# Mutating an antibody against a DUF6894 protein

The target is a DUF6894 domain-containing protein from the Rhizobium/Agrobacterium group. Its binding site spans a helix, nearby strands and loops, mixing acidic and hydrophobic side chains.

The target sequence: MPKFYFQLLDRDGVGATETGYEFETIEAAKAEARRVLAEMAAEGLPAAPLNMLSVELFDESRRPLAEIRLILEEIAK

The starting antibody Fv: VH: EVQLVESGGGLVQPGGSLRLSCSASGFTFSDYKMHWVRQVPGKGLVWISFTSDDGSETAYADSVRGRFIISRDNAKNTLYLEMNNLRGEDTAVYYCARAVRGLVDWGQGTLVTVSS VL: DIQLTQSPDSLAVSLGERATINCKSSQSVLGEHGILIKLNWYQQRPGQPPRLLIHWGSTRYSGVPDRFSGSGFGTDFTLTITSLQAEDVAIYYCQQTKTFPYTFGQGTKLEIK

Predicted starting complex, target first:
């Protein structure tokens, strides 16, 4: 099965996983990236100044494949 | 600028009670989970308790469960630790801490001494 | 409960050299989906409260110098300090936040040789 690497980002920094994770497809890896984002948000919502959490997927050659972002905006009315 | 200031520590006899307060400023207090961590002078860090951003979830270390009560008043930007039936082993510096993906801000601590 | 064991308990390292501190957990500290590493590192200088250095096993907290790095997976973790400076004299703790009760390692005292 193909391997994917995850890069996690919040306002405090970015860190990539050292270990690759096997998924049958990139779509399965993206689905897992969304679940990881939910887990990250449960730890703490996106915070200023970035207001974003993200998970970026890489292939075995460390080439970027996709980035999935969670963005928090407060719109005053 | 984030600030956490603990208060309410002091000398108490075994079996006594104390209420610690942690006054928060420089951030939106009601958005963050809060923790208490203690440290016996010269010893390591020991996690004590946690409360969720709205106070609806709590957790405790086994050594304090049933004796300590964590709470928060989001209107006053204040975290509390009610400590009952205190024992000598509860002697420590007590820190409050703001949690995001770790304990990102810590107060300076307040000393609790439980002694006859 | 998840126990964290640090090694060594203390070490002395020359200025400008590399320090390596290990943390081993009794159980996996991976999050529910096996991706997030629920392990943090703290520095406590003499007379000060602790300071967060690393979360998610390897993510450096804002304002922490590049000479601090975290690595590891599952149960075996390492904090590395390169180009050691005098202000790095401190006790270092790992912490797991996978499951309650949260736990800290026993600490590793770092001194200048």
């Amino acid at each position: 099965m193909p391997k994917f690497y995850f890069q996690l980002l919040d306002r405090d920094g970015v860190g990539a996983t050292e270990t690759g994770y096997e998924f049958e497809t990139i779509e399965a890896a993206k689905a897992e990236a969304r679940r990881v984002l939910a887990e990250m948000a449960a730890e703490g919502l996106p915070a200023a100044p970035l207001n974003m959490l993200s998970v970026e997927l890489f292939d075995e050659s460390r080439r970027p494949l996709a980035e999935i972002r969670l963005i928090l905006e407060e719109i005053a009315k | 600028e984030v600030q956490l200031v603990e208060s309410g520590g002091g000398l108490v006899q075994p079996g006594g009670s104390l209420r610690l307060s942690c006054s928060a400023s420089g951030f939106t207090f009601s958005d963050y989970k809060m923790h208490w961590v203690r440290q016996v002078p010269g010893k390591g860090l020991v996690w004590i308790s946690f409360t969720s951003d709205d106070g609806s979830e709590t957790a405790y270390a086994d050594s304090v469960r049933g004796r300590f009560i964590i709470s928060r008043d989001n209107a006053k930007n204040t975290l509390y630790l009610e400590m009952n039936n205190l024992r000598g082993e509860d002697t420590a510096v007590y820190y409050c801490a703001r949690a995001v993906r770790g304990l990102v801000d810590w107060g300076q601590g307040t000393l609790v001494t439980v002694s006859s | 409960d998840i126990q964290l064991t640090q090694s060594p308990d203390s070490l002395a390292v020359s200025l400008g050299e590399r320090a390596t501190i290990n943390c081993k957990s009794s159980q996996s500290v991976l999050g529910e989906h096996g991706i997030l590493i629920k392990l943090n590192w703290y520095q406590q200088r003499p007379g000060q409260p602790p300071r967060l250095l690393i979360h998610w096993g390897s993510t450096r907290y804002s304002g922490v110098p590049d000479r601090f790095s975290g690595s590891g997976f599952g149960t075996d973790f390492t904090l590395t300090i390169t180009s050691l400076q005098a202000e790095d004299v401190a006790i270092y703790y790992c912490q797991q936040t996978k499951t309650f009760p949260y736990t800290f390692g026993q600490g590793t005292k770092l001194e200048i040789k």

Numbering runs sequentially along each chain. Antibody residues are marked heavy or light, and unmarked residues are the target's. Each variant is made from, and compared with, the best design so far, called the working design. Structures and outcomes alike are computer predictions, with nothing measured in a lab.

## Light E32K

Light Glu32, in CDR-L1, hydrogen-bonds through its backbone to the target's Glu39. Is the E32K variant predicted to bind more tightly or more loosely?

Neither: predicted affinity is about the same, and the working design stays. Lysine keeps the bond, which probably explains the tolerance, since a backbone contact needs no particular side chain.

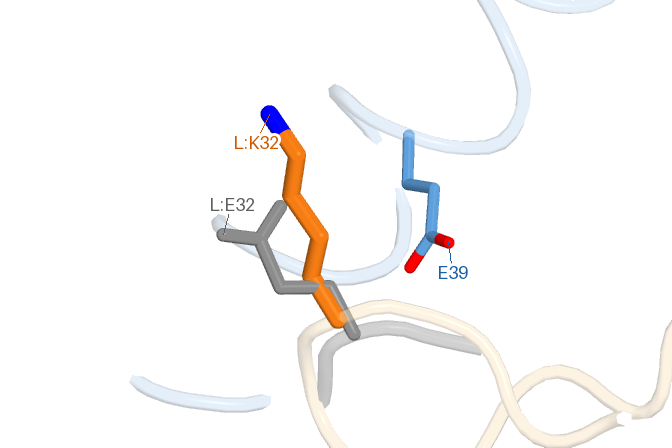
Light E32K beside Glu39, with the old side chain gray, the new one orange and target residues blue. These views use one predicted model apiece and draw its polar contacts as dashes; the description keeps to bonds found in a majority of the models.

## Heavy V100I

Heavy Val100, in CDR-H3, only grazes Glu43. Does V100I improve predicted binding?

No, it is neither better nor worse, so valine stays. Isoleucine brushes Arg11, Glu43 and Gly44, apparently too lightly to matter.

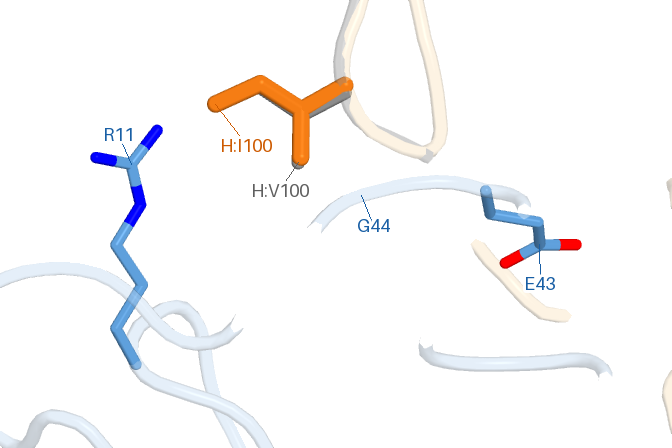
Heavy V100I with Arg11, Glu43 and Gly44.

## Light H33F and T59I

Light His33, in CDR-L1, hydrogen-bonds to the target's Glu32 and rests against it and Arg35. Light Thr59, in CDR-L2, lies against Gly13 and Val14. Do H33F and T59I strengthen predicted binding?

Yes, and both enter the working design. Phenylalanine gives up the hydrogen bond but extends along the helix to Val36 and Glu39, while isoleucine adds Asp12 and Gly15. Broader nonpolar packing is a plausible cause, though this variant cannot separate the two mutations.

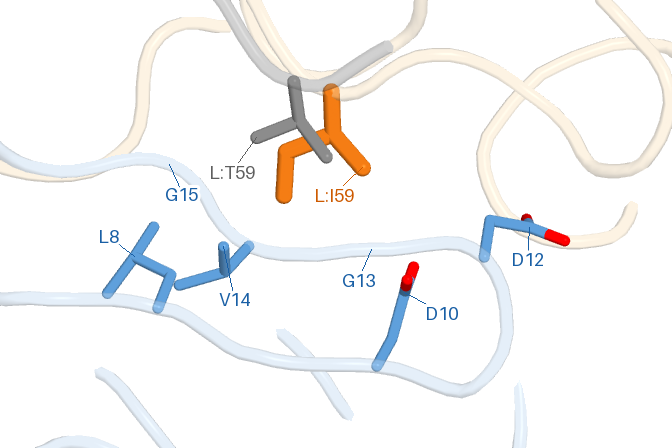
Light T59I with Leu8, Asp10 and Asp12 through Gly15.

## Heavy R101N and light S62K

Heavy Arg101, in CDR-H3, forms a salt bridge with Asp10 and hydrogen-bonds to the backbone of Gly44 and Leu45. Light Ser62, in CDR-L2, bonds through its backbone to Asp12. With R101N and S62K, is modelled binding tighter or looser?

Much looser, and both are dropped. No reliable bound arrangement emerges. Asparagine lacks arginine's charge and reach, a likely cost on this acidic surface, but the lysine may share the blame.

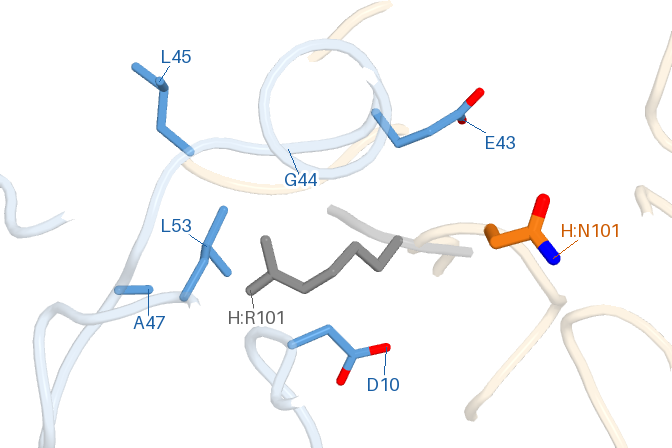
Heavy R101N with Asp10, Glu43, Gly44 and Leu45.

## Light L36R

Light Leu36, in CDR-L1, sits against Glu39 and Met40 on the helix. Is L36R a predicted improvement?

No, it is a large regression, and leucine stays. The model cannot place the antibody with confidence. Although nearby glutamates might seem to invite arginine, the spot beside Met40 probably needs a compact hydrophobic group.

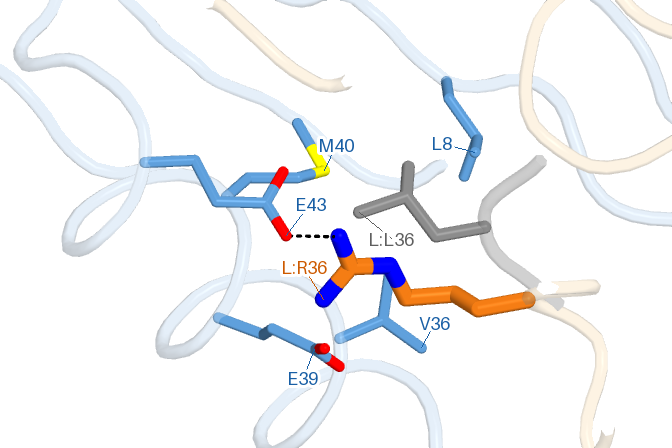
Light L36R with Val36, Glu39, Met40 and Glu43.

## Light I59K and S62T

Light Ile59 covers Asp12 through Gly15, and light Ser62 has its backbone bond to Asp12. Are I59K and S62T expected to strengthen binding?

No, predicted binding weakens, and neither is kept. Lysine gains a salt bridge with Asp10 and threonine bonds to Asp12, but light His55 loses its hydrogen bonds to both aspartates. The new contacts may merely displace existing ones, and neither mutation's share is clear.

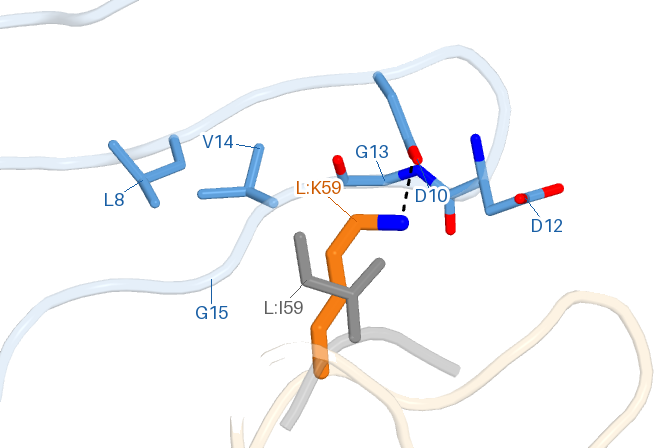
Light I59K with Asp10 and Asp12 through Gly15.

## Light S58L

Light Ser58, in CDR-L2, makes only glancing contact with Gly15. Is the S58L variant a tighter or a looser binder in the model?

Much tighter, and it becomes the working design. Leucine lies across Gly15, Ala16 and Thr17, and neighboring light Ile59 now reaches Leu8. Glycine and alanine leave the strand's surface open, and leucine likely fills space that serine left empty.

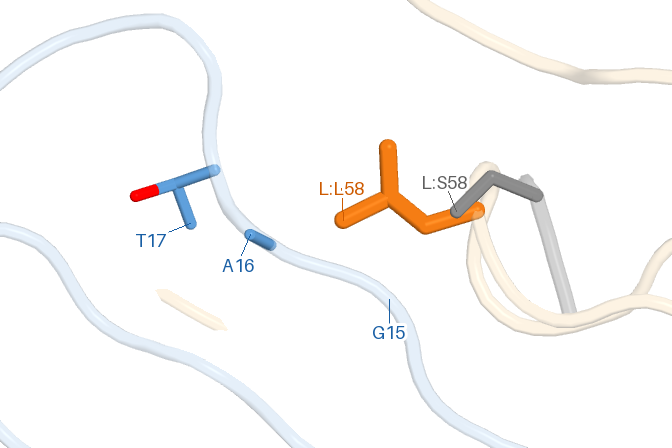
Light S58L with Gly15, Ala16 and Thr17.

## Light I59Y

Light Ile59 now nestles among Leu8, Asp10, Asp12, Gly13 and Val14. Does I59Y improve computed binding?

No, it is a large step back, so isoleucine remains. Tyrosine hydrogen-bonds to the backbone of Leu8 and touches Leu8, Val14 and Gly15, but leaves Asp10, Asp12 and Gly13. Light His55 also loses its bond to Asp10. The ring seems too long for isoleucine's niche.

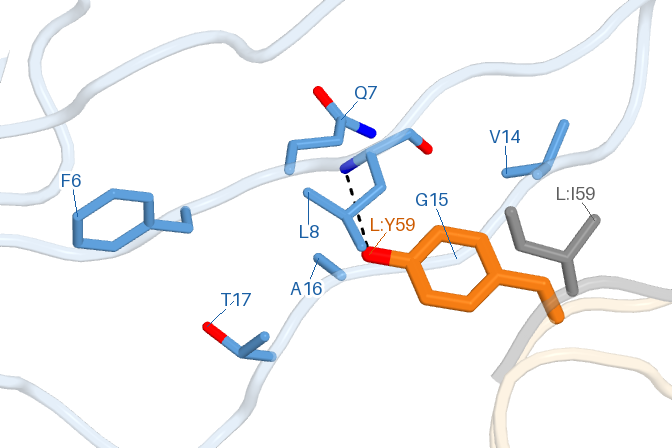
Light I59Y with Phe6, Leu8, Val14 and Gly15.

## Light I35K

Light Ile35, in CDR-L1, is tucked against the target's Phe6, Tyr21, Glu32 and Val36. Does I35K strengthen predicted binding?

No, it weakens it greatly and is discarded. Lysine holds on only to Glu32, the antibody shifts, and light Leu36 comes away from Glu39 and Met40. This largely hydrophobic patch probably accommodates a charge poorly.

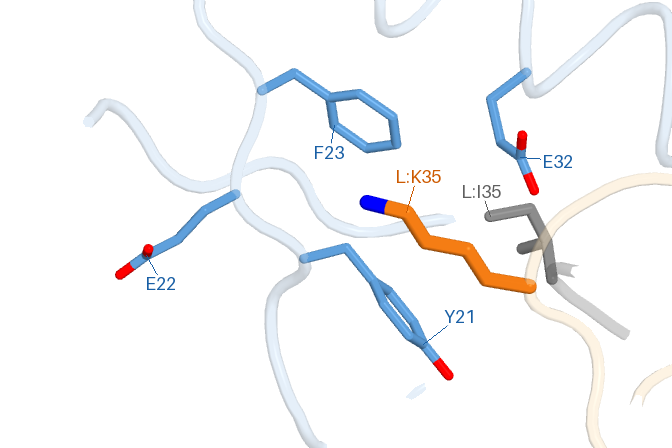
Light I35K with Tyr21, Phe23 and Glu32, the earlier binder overlaid on the variant's pose.

## Light L36R and Y61V

Light Leu36 rests on Glu39 and Met40, while light Tyr61, in CDR-L2, leans on Asp12. Do L36R and Y61V make predicted binding tighter or looser?

Far looser, with no dependable model of the complex, and neither is kept. L36R does this by itself, so the result says little about valine.

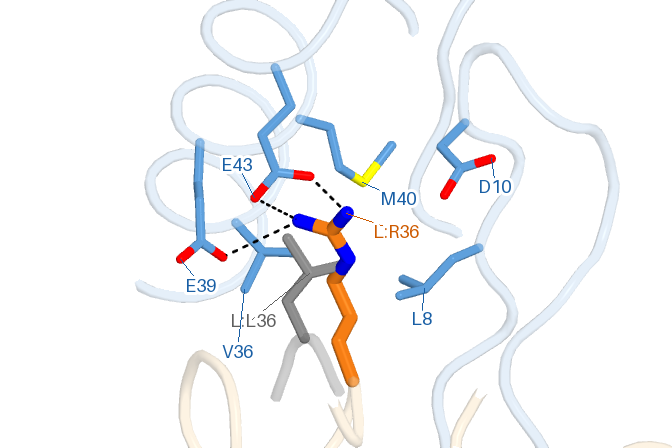
Light L36R with Leu8, Val36, Glu39 and Met40.

## Light I35K and S62R

Light Ile35 occupies the patch around Phe6, Tyr21 and Val36, and light Ser62 hydrogen-bonds to Asp12. Are I35K and S62R an improvement in the model?

No, predicted binding falls sharply, and both are dropped. Arginine lies against Asp12 and bonds to its backbone. Lysine contacts Tyr21 and Glu32 but misses Phe6 and Val36, and the antibody shifts again. I35K could account for the loss, leaving arginine's own effect unknown.

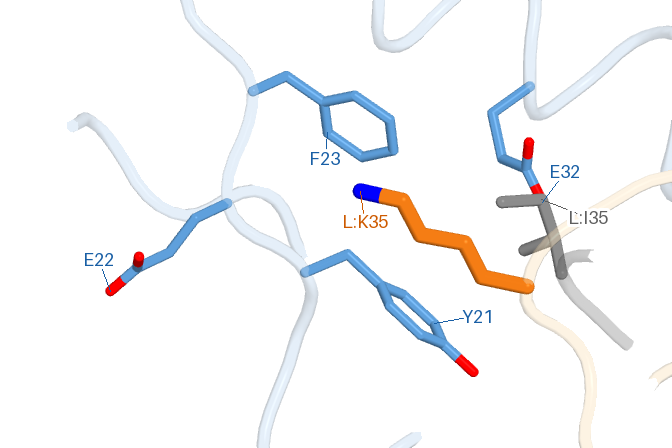
Light I35K with Tyr21, Glu22 and Glu32, the earlier binder superimposed on the variant's pose.

## Heavy V104P

Heavy Val104, in CDR-H3, has no lasting contact with the target. Does V104P strengthen modelled binding?

Yes, and it joins the working design. Proline makes no steady contact either, but heavy Arg101 now packs against Asp10 and forms a backbone-to-backbone hydrogen bond with Glu43, despite also nearing the like-charged Arg11. Proline restricts backbone motion, so it may hold the loop in a useful shape.

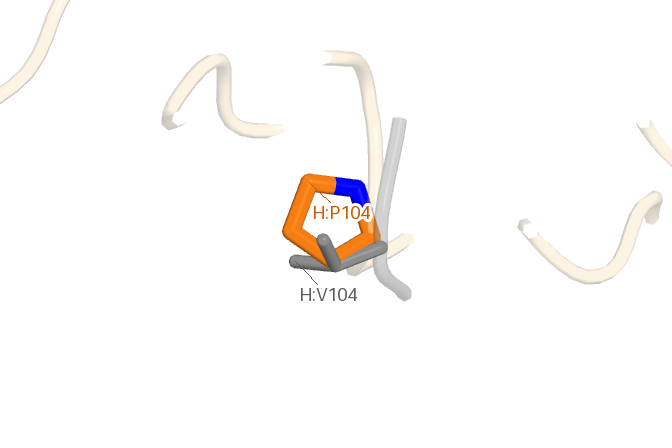
Heavy V104P, with no target residue near enough to draw.

## Light I59V

Light Ile59 contacts Leu8, Asp10, Asp12, Gly13 and Val14. Is the I59V variant expected to bind more tightly or more loosely?

More loosely, so isoleucine stays. Valine, one carbon smaller, keeps only Gly13 and Val14. Taken with tyrosine, this suggests a niche that is easily underfilled or overfilled.

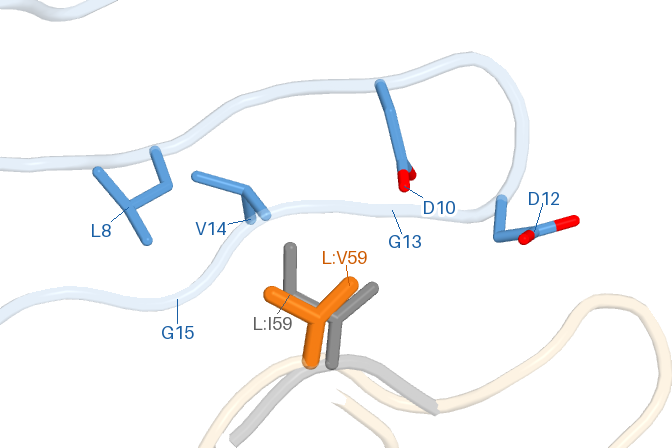
Light I59V with Leu8, Asp10 and Asp12 through Gly15.

## Light Y61M

Light Tyr61 rests against Asp12. Does Y61M improve predicted binding?

No, it comes out about even, and tyrosine is retained. Methionine lies against the same aspartate, suggesting that this contact needs neither a ring nor a hydroxyl.

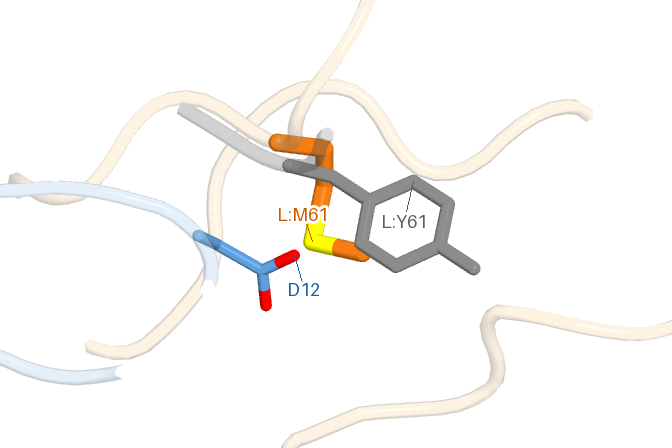
Light Y61M beside Asp12.

## Light F33N and I59Y

Light Phe33 now leans on Arg35, and light Ile59 fills its niche between Leu8 and Val14. Do F33N and I59Y strengthen computed binding?

No, it gets much weaker, and both are discarded. Asparagine touches Val36 and hydrogen-bonds to Glu39. Tyrosine again bonds to the backbone of Leu8 while leaving Asp10, Asp12 and Gly13. Since I59Y is costly alone, it is the likelier cause.

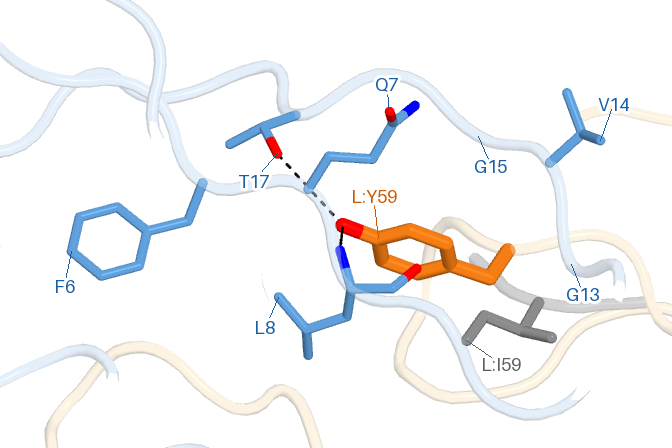
Light I59Y with Leu8, Gly13, Val14 and Gly15.

## Light L36R with heavy Pro104 in place

Light Leu36 still sits against Glu39 and Met40. In the current working design, does L36R make modelled binding tighter or looser?

Much looser, and leucine remains. Again the model finds no trustworthy placement, so the gains elsewhere apparently cannot make up for arginine at this hydrophobic contact.

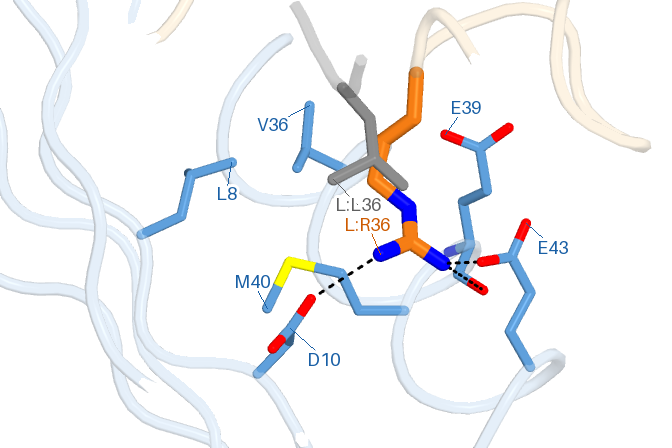
Light L36R with Val36, Glu39, Met40 and Glu43.

## Light L58F

Light Leu58 lies against Gly15 in the working design. Is L58F a predicted improvement?

No, it is a large regression, and leucine is kept. Phenylalanine touches Leu8, Gly15 and Ala16, while light Ile59 loses contact with Asp10. The rigid ring may crowd its neighbor, though the contacts alone do not explain so large a drop.

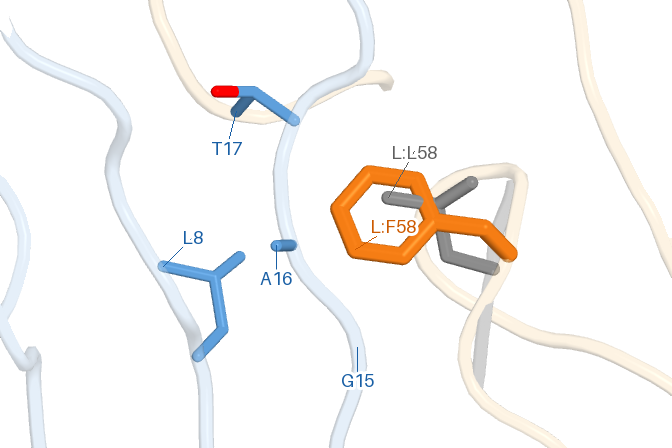
Light L58F with Leu8, Gly15, Ala16 and Thr17.

## Light F33H

Light Phe33 rests on Arg35, and F33H restores the starting residue. Does it strengthen predicted binding?

No, the prediction stays about the same, so phenylalanine remains. Histidine regains its hydrogen bond to the target's Glu32 and packs against it and Arg35. Either ring seems to serve, which suggests that T59I supplied most of the pair's earlier gain.

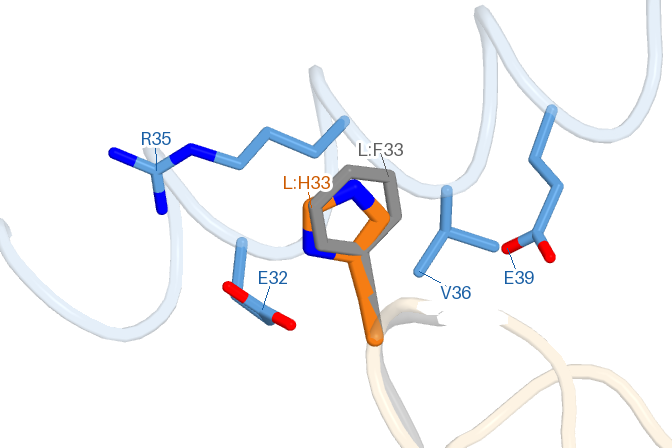
Light F33H with Glu32, Arg35, Val36 and Glu39.

## The final design

The best design overall carries light H33F, S58L and T59I plus heavy V104P. It is predicted to bind much better than the starting antibody, with a confidently modelled interface.

Its sequence: VH: EVQLVESGGGLVQPGGSLRLSCSASGFTFSDYKMHWVRQVPGKGLVWISFTSDDGSETAYADSVRGRFIISRDNAKNTLYLEMNNLRGEDTAVYYCARAVRGLPDWGQGTLVTVSS VL: DIQLTQSPDSLAVSLGERATINCKSSQSVLGEFGILIKLNWYQQRPGQPPRLLIHWGLIRYSGVPDRFSGSGFGTDFTLTITSLQAEDVAIYYCQQTKTFPYTFGQGTKLEIK

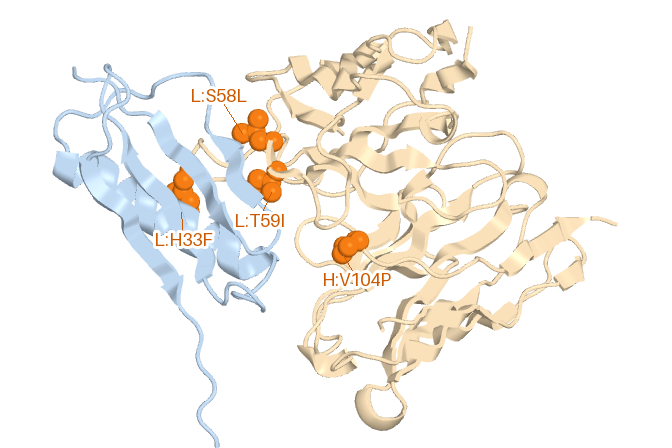
The final complex, with the target pale blue, the binder pale orange and side chains that differ from the start as orange spheres.

## What this target wants from a binder

The predictions favor well-fitted aliphatic side chains on the light chain. Light Ile35 covers Phe6, Tyr21 and Val36, and light Leu36 meets Glu39 and Met40. Light Leu58 lies over Gly15, while light Ile59 fits between Leu8 and the turn from Asp10 to Val14. Size matters: serine or phenylalanine at light 58, and valine or tyrosine at light 59, all fare worse.

Polar contacts surround this packing. Heavy Arg101 forms salt bridges with Asp10 and Asp12, and the predictions favor proline at heavy 104, possibly to steady that loop. Light Lys38 pairs with Glu39 and Glu43, light His55 bonds to Asp10, and light Trp56 lies on Met40 and bonds to Glu43. These look worth preserving, though none of the four contact residues is mutated alone.

The models tolerate lysine at light 32, histidine or phenylalanine at light 33, methionine at light 61 and isoleucine at heavy 100. They argue against adding positive charge simply because the target is acidic: lysine at light 35 and arginine at light 36 displace hydrophobic contacts, and predicted binding drops steeply.